Interviewer: The target is large ribosomal subunit protein bL21, or possibly one domain of it: MSYAIFKHGGKQYKVVEGDIVLLDKMDKEPKALVELVEVLAVSKEGKLSCGKPFVNGAKIEAEVINEGRGKKVITFKKRRRKDSKTKRGFRRDFTRVRITKIVA

The starting design is an 88-residue minibinder: GEYEITPNVFLNKENGTISVIVLFTLKRGKEPETEAFEYPLSEYPSLRDIFEAVRRLVDKFREKGFSEETLERAFEEARRKILEKLNQ

Modelled complex:
């Protein structure tokens, strides 16, 4: 069994093959193949290898499923008050991908 | 110099055993370094088991000369991230 931890958009993700992950938007069409090369760590057959900072020769192959825009999330209060003026700044665009292969 | 330690915590399940993985980012200046550790637990680890494993992994940095204050801050950050993941 294998997993990898990679960096994308300033965030870190732990994945195994077959996982579906929402990444910061990459502006890719559905079915596009992408490679994630900023791999911070890989575990393969129970052995964990850590990069300095990236594991040489490692990459993660993924297939784009779709892209979207996250819902606005403003949850600091349940009560409605003066929130209606400018509440569009918390949307996050994403690219949903399926992890197809961890190459290490 | 002084380093900041920023942990991120993940779980992995393999052969019925859940492991805690902590990826530490050590930052001084512009080029961060990373170290990752995996600590095997059990099939159904408790929250306490997870926190104790994370504490042990953070405490490994004492040997590298980090202050107790830095280690405690790193542990509290990891604890907070674990709790945030459980509340989602």
């Amino acid at each position: 069994m294998s997993y990898a931890i990679f960096k994308h958009g300033g965030k870190q993700y732990k994945v195994v093959e077959g996982d579906i992950v929402l990444l910061d938007k990459m502006d890719k069409e559905p079915k596009a193949l992408v490679e994630l090369v900023e791999v911070l760590a890989v575990s393969k057959e129970g052995k964990l290898s850590c990069g300095k900072p990236f594991v040489n020769g490692a990459k993660i192959e993924a297939e784009v499923i779709n892209e979207g825009r996250g819902k606005k999330v403003i949850t600091f209060k349940k009560r409605r008050r003066k929130d209606s003026k400018t509440k569009r700044g918390f949307r996050r665009d994403f690219t949903r991908v399926r992890i197809t292969k961890i190459v290490a | 110099g002084e380093y900041e330690i920023t942990p991120n915590v993940f779980l992995n399940k393999e052969n019925g055993t859940i492991s805690v993985i902590v990826l530490f980012t050590l930052k001084r200046g512009k080029e961060p370094e990373t170290e990752a550790f995996e600590y095997p637990l059990s099939e159904y680890p408790s929250l306490r088991d997870i926190f104790e494993a994370v504490r042990r992994l953070v405490d490994k940095f004492r040997e590298k000369g980090f202050s107790e204050e830095t280690l405690e801050r790193a542990f509290e950050e990891a604890r907070r991230k674990i709790l945030e993941k459980l509340n989602q």

How does it sit on the target?

Designer: It presents three strands. On the first, Asn8 hydrogen-bonds to target Gln12, and Phe10 lies against target Ile5, Gln12, Tyr13 and Lys14. The binder's Leu11 backbone and Asn12 both hydrogen-bond to that lysine, while its Glu14 meets target Met1. On the second, Ile21 rests on target Tyr3, and Leu23 on target Gln12 and Leu40. On the third, Thr34 hydrogen-bonds to the backbone of target Gly51, Ala36 touches target Leu48, and Glu38 hydrogen-bonds to target Tyr3. These structures and all effects on binding are a model's predictions, presumably reasonable but not measured.

Interviewer: The first round mutates the binder with Ile21Asp. What happens?

Designer: It is predicted to impair binding severely. Isoleucine offers a greasy surface to the ring of target Tyr3, and with aspartate the model finds no reliable placement for the binder. Burying a charge there is probably costly. The starting design remains the current lead.

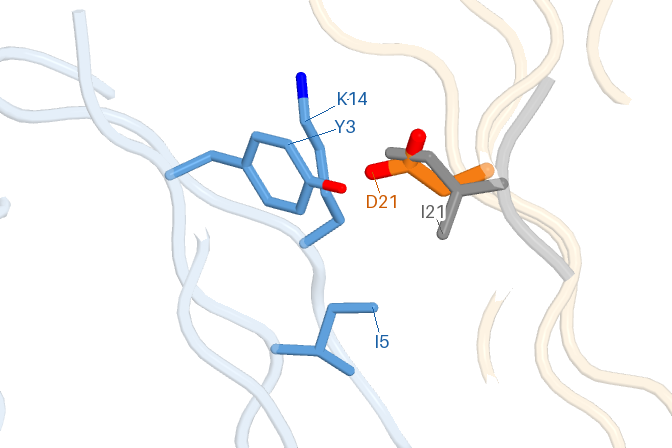
Ile21Asp overlaid on the earlier pose near target Tyr3, Ile5 and Lys14, with the old side chain gray, the new one orange and target residues blue. These views use one predicted model apiece and draw its polar contacts as dashes; the text follows the consensus of the predictions, so the two can differ.

Interviewer: What about Leu57Met, in the first helix?

Designer: That is expected to enhance affinity, and it becomes the current lead. Neither side chain keeps contact with the target. Elsewhere, binder Glu33 now leans on target Lys52, and binder Thr34 gains contact with target Leu40, including a hydrogen bond to its backbone. The effect looks indirect, perhaps through the way the helix supports the strands.

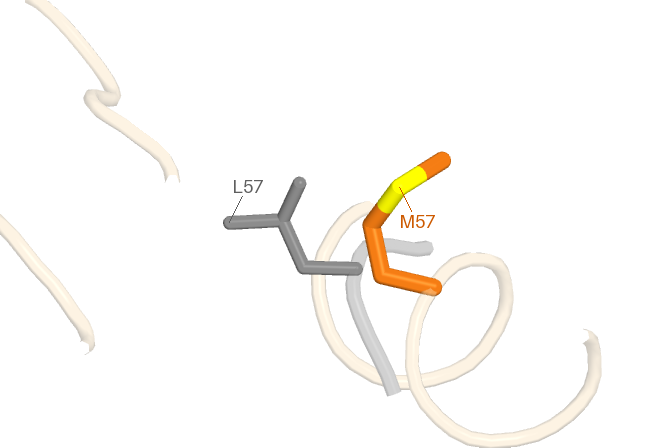
Leu57Met, with the old binder overlaid on the new pose and no target residue close enough to draw.

Interviewer: And Asn15Lys, in a loop?

Designer: Predicted binding is essentially unchanged. Neither residue engages the target, so the added charge apparently has nothing to act on. Asn15 stays.

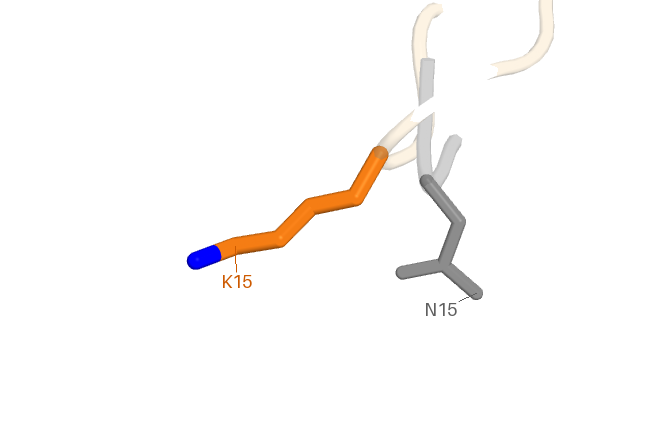
Asn15Lys, with no target residue near enough to show.

Interviewer: How do Leu23Ile, Glu31Gln and Thr34Arg fare together?

Designer: This variant is expected to be a much weaker binder and is dropped. Binder position 23 still touches target Ile5, and position 31 target Pro53. Arg34 trades threonine's hydrogen bonds to the target backbone at Leu40 and Gly51 for one at Pro53, and brings positive charge close to target Lys7. New contacts elsewhere, including a salt bridge from binder Glu35 to target Lys52, evidently don't compensate. Repulsion is a plausible cause, but no mutation is isolated.

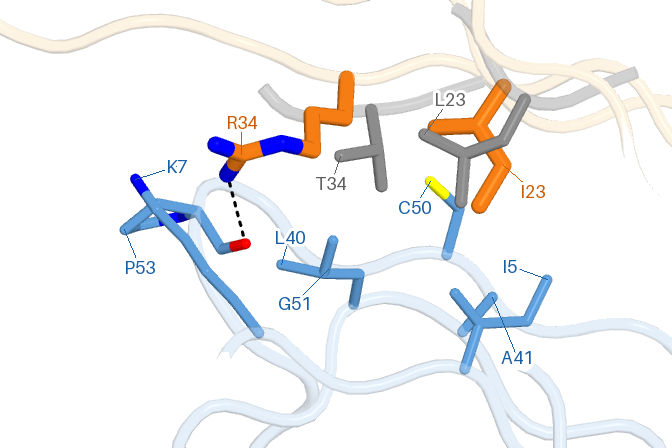
Thr34Arg and Leu23Ile among target Ile5, Lys7, Leu40, Gly51 and Pro53.

Interviewer: What does Pro32Trp do on the third strand?

Designer: It leaves expected affinity about where it is. Proline only grazes target Lys52 and Pro53, whereas tryptophan spreads over target Leu40, Pro53 and Phe54. The extra contact brings no clear benefit, so the mutation isn't kept.

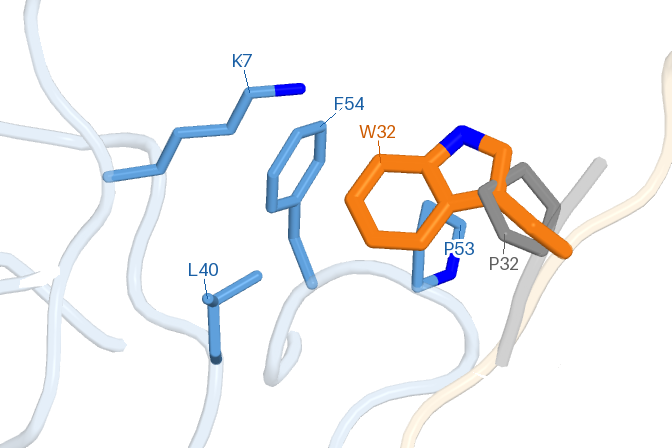
Pro32Trp beside target Lys7, Leu40, Pro53 and Phe54.

Interviewer: Next come Phe10Ser, Glu14Lys and Leu23Gln.

Designer: The combination is predicted to diminish binding sharply, so the current lead stands. No dependable complex emerges. Binder positions 10 and 23 both cover target Ile5 in the lead, and making both polar may strip away that hydrophobic cover. The charge reversal beside target Met1 could also contribute.

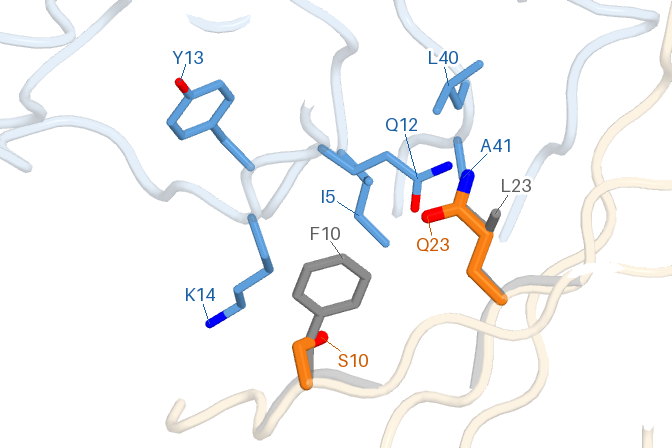
Leu23Gln and Phe10Ser overlaid on the earlier pose, near target Ile5, Gln12, Lys14 and Leu40.

Interviewer: What about Asn12His, on the first strand?

Designer: Histidine is predicted to improve binding and joins the current lead. Like asparagine, it lies against target Tyr3 and Lys14 and hydrogen-bonds to the lysine. The partners are the same, so they don't explain the gain, though a flat ring may fit that spot more snugly.

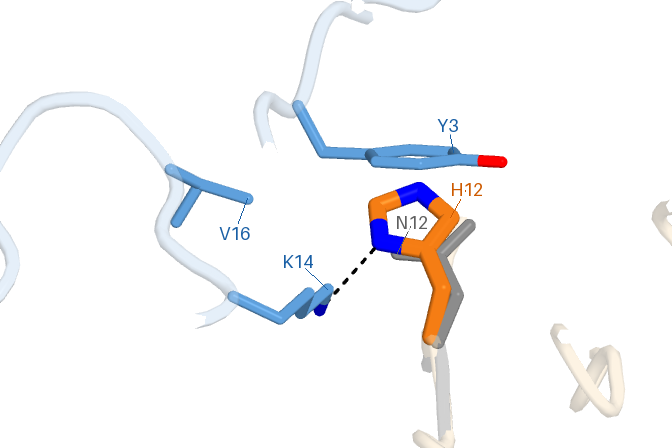
Asn12His with target Tyr3, Lys14 and Val16.

Interviewer: This round combines Thr25Leu, Pro32Ala and Phe37Ala.

Designer: Together they are predicted to boost binding, and all three carry forward. Leu25 gives up threonine's hydrogen bond to target Gln12 and just brushes target Pro53. Ala32 settles against that proline, while binder position 37 remains marginal to target Leu48. Binder Asn8 also gains contact with target Gln12, and binder Thr34 with target Pro53. The strands may seat better, but no single mutation can take the credit.

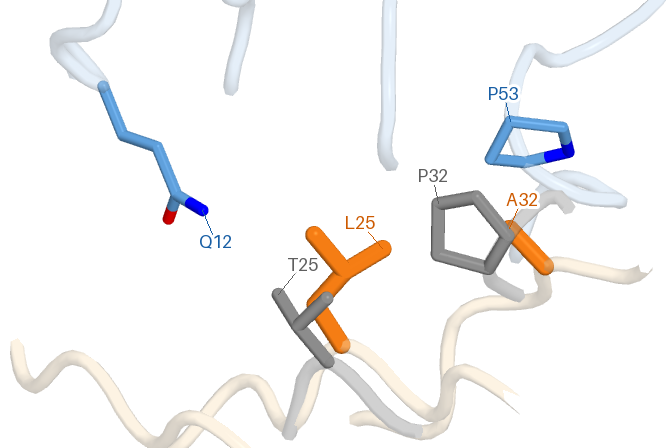
Pro32Ala and Thr25Leu with target Gln12 and Pro53.

Interviewer: Does Glu14Asp make a difference?

Designer: Hardly any to predicted binding. The shorter side chain scarcely reaches target Met1, which suggests that glutamate's contact there contributes little. The lead keeps Glu14.

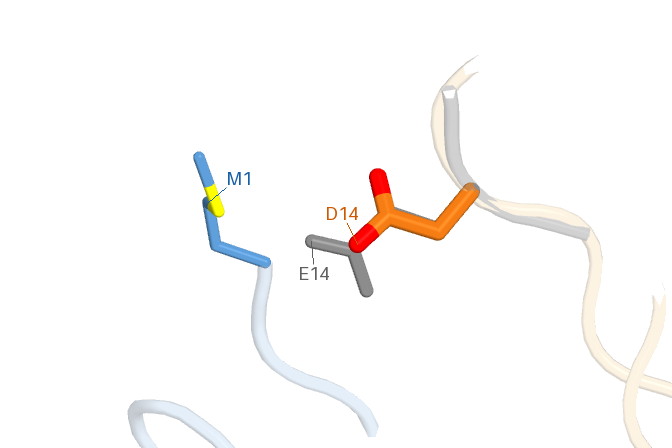
Glu14Asp next to target Met1.

Interviewer: And the charge reversal Glu33Lys?

Designer: Expected affinity holds steady, and the mutation is left out. Glutamate rests against target Lys52, while lysine only skims the target's Gly51 to Pro53 loop. Binder Thr34 shifts its hydrogen bonding from the backbone of target Leu40 and Gly51 to that of Pro53. Charge pairing at binder position 33 seems unimportant.

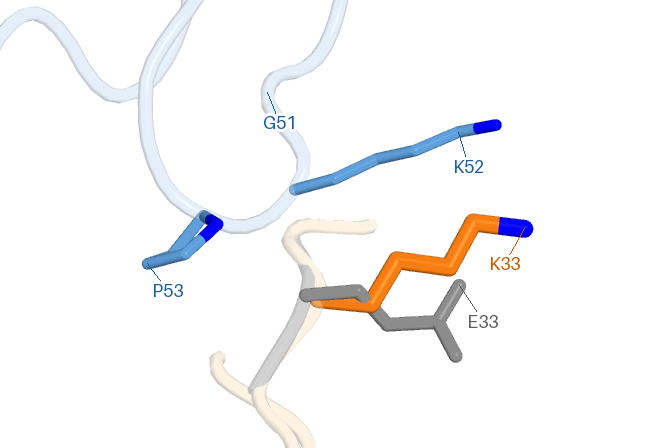
Glu33Lys alongside target Gly51, Lys52 and Pro53.

Interviewer: What happens with Glu14Asn?

Designer: No real change in binding is predicted. Asparagine maintains the contact with target Met1, so a negative charge appears unnecessary there. The current lead is unchanged.

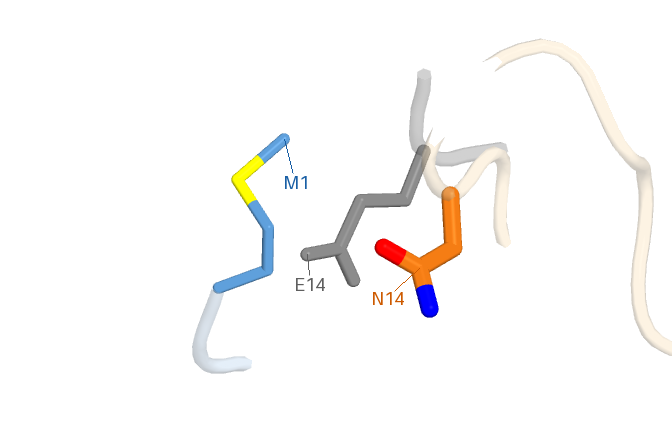
Glu14Asn beside target Met1.

Interviewer: How about Phe10Tyr, Leu25Glu and Thr34Val?

Designer: That variant is expected to bind about as well as the current lead and isn't adopted. Tyr10 preserves contact with target Ile5 and Lys14 and hydrogen-bonds to target Gln12. Glu25, replacing a peripheral leucine, also bonds to that glutamine and forms a salt bridge with target Lys7, while binder Asn8 loses its bond to the glutamine. Val34 lacks threonine's hydroxyl but retains the backbone pairing with target Gly51 and nestles against target Leu40, Cys50 and Pro53. Gains and losses may cancel.

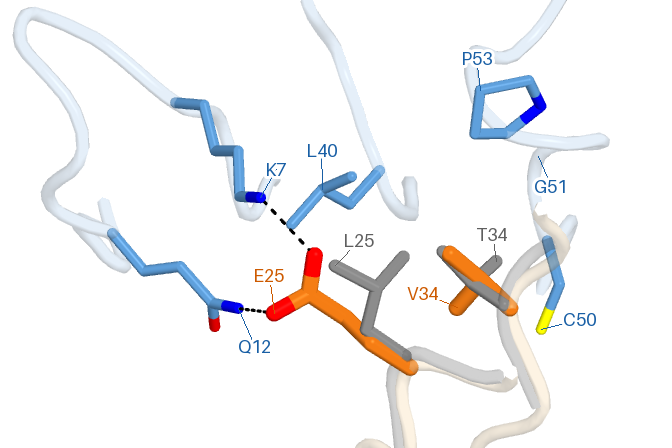
Thr34Val and Leu25Glu with target Lys7, Gln12, Leu40, Cys50, Gly51 and Pro53.

Interviewer: And Phe10Val by itself?

Designer: Valine is expected to reduce affinity, so Phe10 stays. The ring spans target Ile5, Gln12 and Lys14, whereas valine reaches only the lysine. Being hydrophobic is apparently not enough here without the size to match.

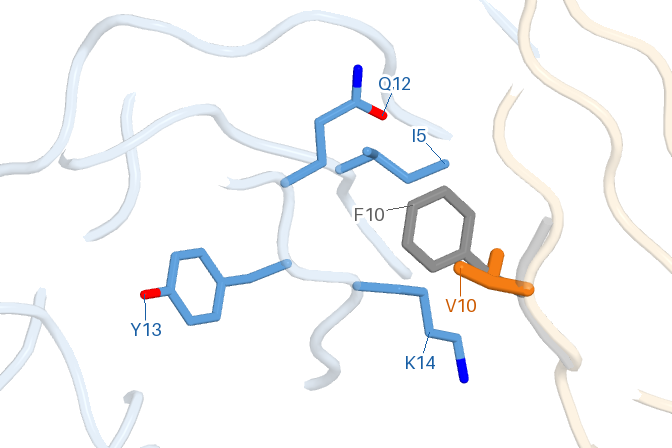
Phe10Val facing target Ile5, Gln12, Tyr13 and Lys14.

Interviewer: What comes of Ala32Gly?

Designer: The prediction for binding barely moves. Losing the methyl loosens contact with target Pro53, and binder Thr34 again switches its hydrogen bonding to that proline's backbone. With tryptophan also neutral earlier, size seems to matter little at binder position 32. Alanine stays.

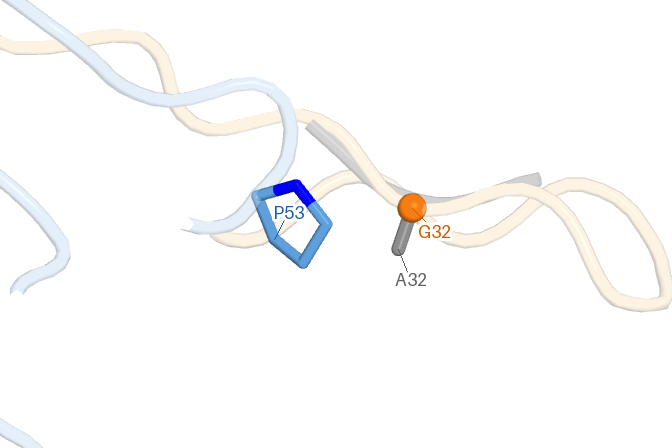
Ala32Gly near target Pro53.

Interviewer: Now take Leu11Ile, Ile21Lys and Ala32Thr.

Designer: A far weaker binder is expected, and the set is discarded. The model cannot settle on a complex. In the lead, these binder positions supply a backbone hydrogen bond to target Lys14 and contacts with target Tyr3 and Pro53, respectively. Given the aspartate result, charge at binder position 21 is my main suspect, though the other mutations aren't cleared.

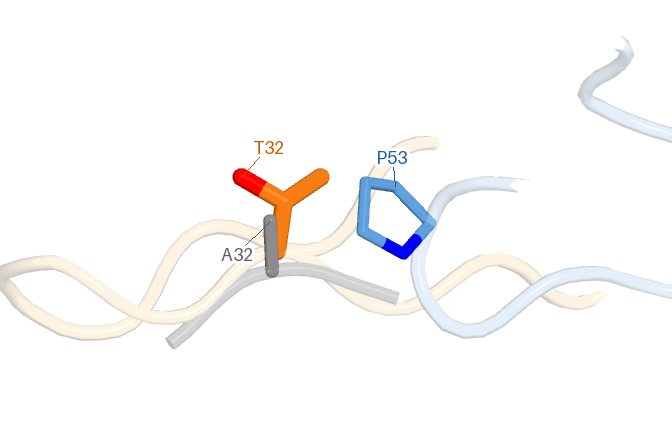
Ala32Thr overlaid on the earlier pose beside target Pro53.

Interviewer: What about Glu33Ser?

Designer: It is predicted to be roughly neutral for binding. Serine still touches target Lys52, so neither glutamate's length nor its charge seems required. It isn't carried forward.

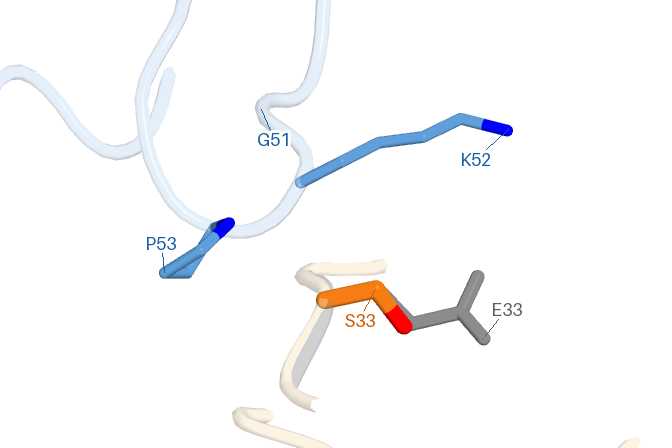
Glu33Ser by target Gly51, Lys52 and Pro53.

Interviewer: And Glu33Ile?

Designer: Affinity is again expected to stay much the same, so Glu33 remains. Isoleucine also lies against target Lys52, and binder Thr34 makes the same switch toward the backbone of target Pro53. Binder position 33 appears to accept charged, polar and hydrophobic residues alike.

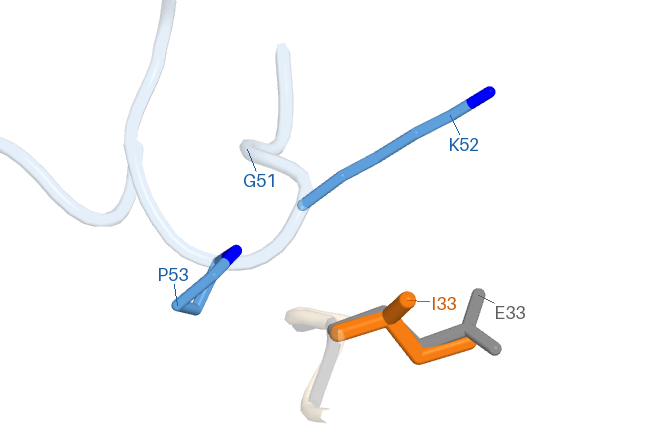
Glu33Ile against target Gly51, Lys52 and Pro53.

Interviewer: How does Phe10Glu fare?

Designer: It is predicted to impair binding and is rejected. Glutamate keeps contact with target Lys14 but, like valine, loses target Ile5 and Gln12. An opposite charge near the lysine apparently cannot replace the broad aromatic surface.

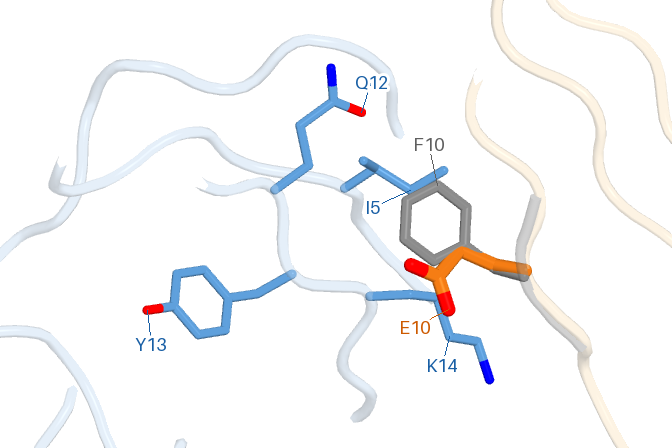
Phe10Glu near target Ile5, Gln12, Tyr13 and Lys14.

Interviewer: What about Glu14Ile, Leu23Arg and Thr34Pro together?

Designer: They are predicted to diminish binding greatly, and the current lead stands. The binder's placement becomes uncertain. Arginine puts charge where leucine meets target Ile5, and proline lacks the amide hydrogen that backbone pairing with target Gly51 may need. Either could be responsible, and the change beside target Met1 can't be excluded.

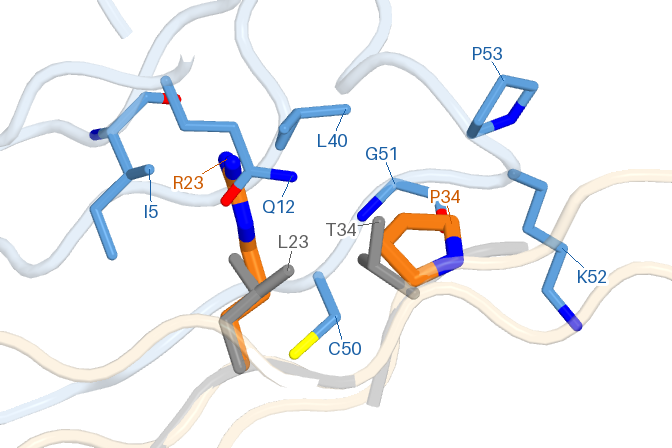
Thr34Pro and Leu23Arg overlaid on the earlier pose, near target Ile5, Leu40, Gly51 and Pro53.

Interviewer: Which design comes out best overall?

Designer: The one carrying Asn12His, Thr25Leu, Pro32Ala, Phe37Ala and Leu57Met. It has a confidently modelled interface and is expected to be a much stronger binder than the start. Its sequence is: GEYEITPNVFLHKENGTISVIVLFLLKRGKEAETEAAEYPLSEYPSLRDIFEAVRRMVDKFREKGFSEETLERAFEEARRKILEKLNQ

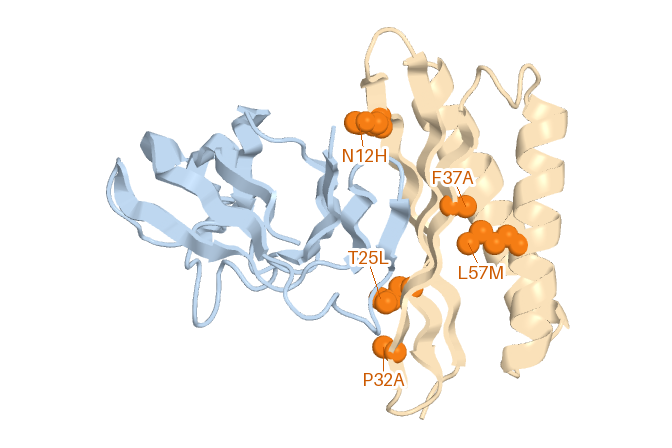
The whole final complex, with the target pale blue, the binder pale orange and side chains that differ from the start as orange spheres.

Interviewer: So what does this target want from a binder?

Designer: The predictions favor covering the target's Tyr3, Ile5, Gln12 and Lys14 with well-fitted side chains. Binder position 10 does best with an aromatic ring: phenylalanine, or possibly tyrosine. Histidine is preferred to asparagine at 12, with hydrogen bonds from Asn8, the Leu11 backbone and Glu38 around the patch. Hydrophobic residues are favored at 21 and 23, although the evidence for Leu23 comes only from combined mutations.

At the target's Gly51 to Pro53 loop, they favor a compact residue at binder position 34, threonine or perhaps valine, that preserves backbone pairing. Binder positions 14, 15, 32 and 33 accept the single substitutions tried, while Met57 seems to help from outside the interface.

They argue against shrinking or charging binder position 10, placing charge at 21 and, less certainly, putting polar or charged residues at 23 and arginine or proline at 34.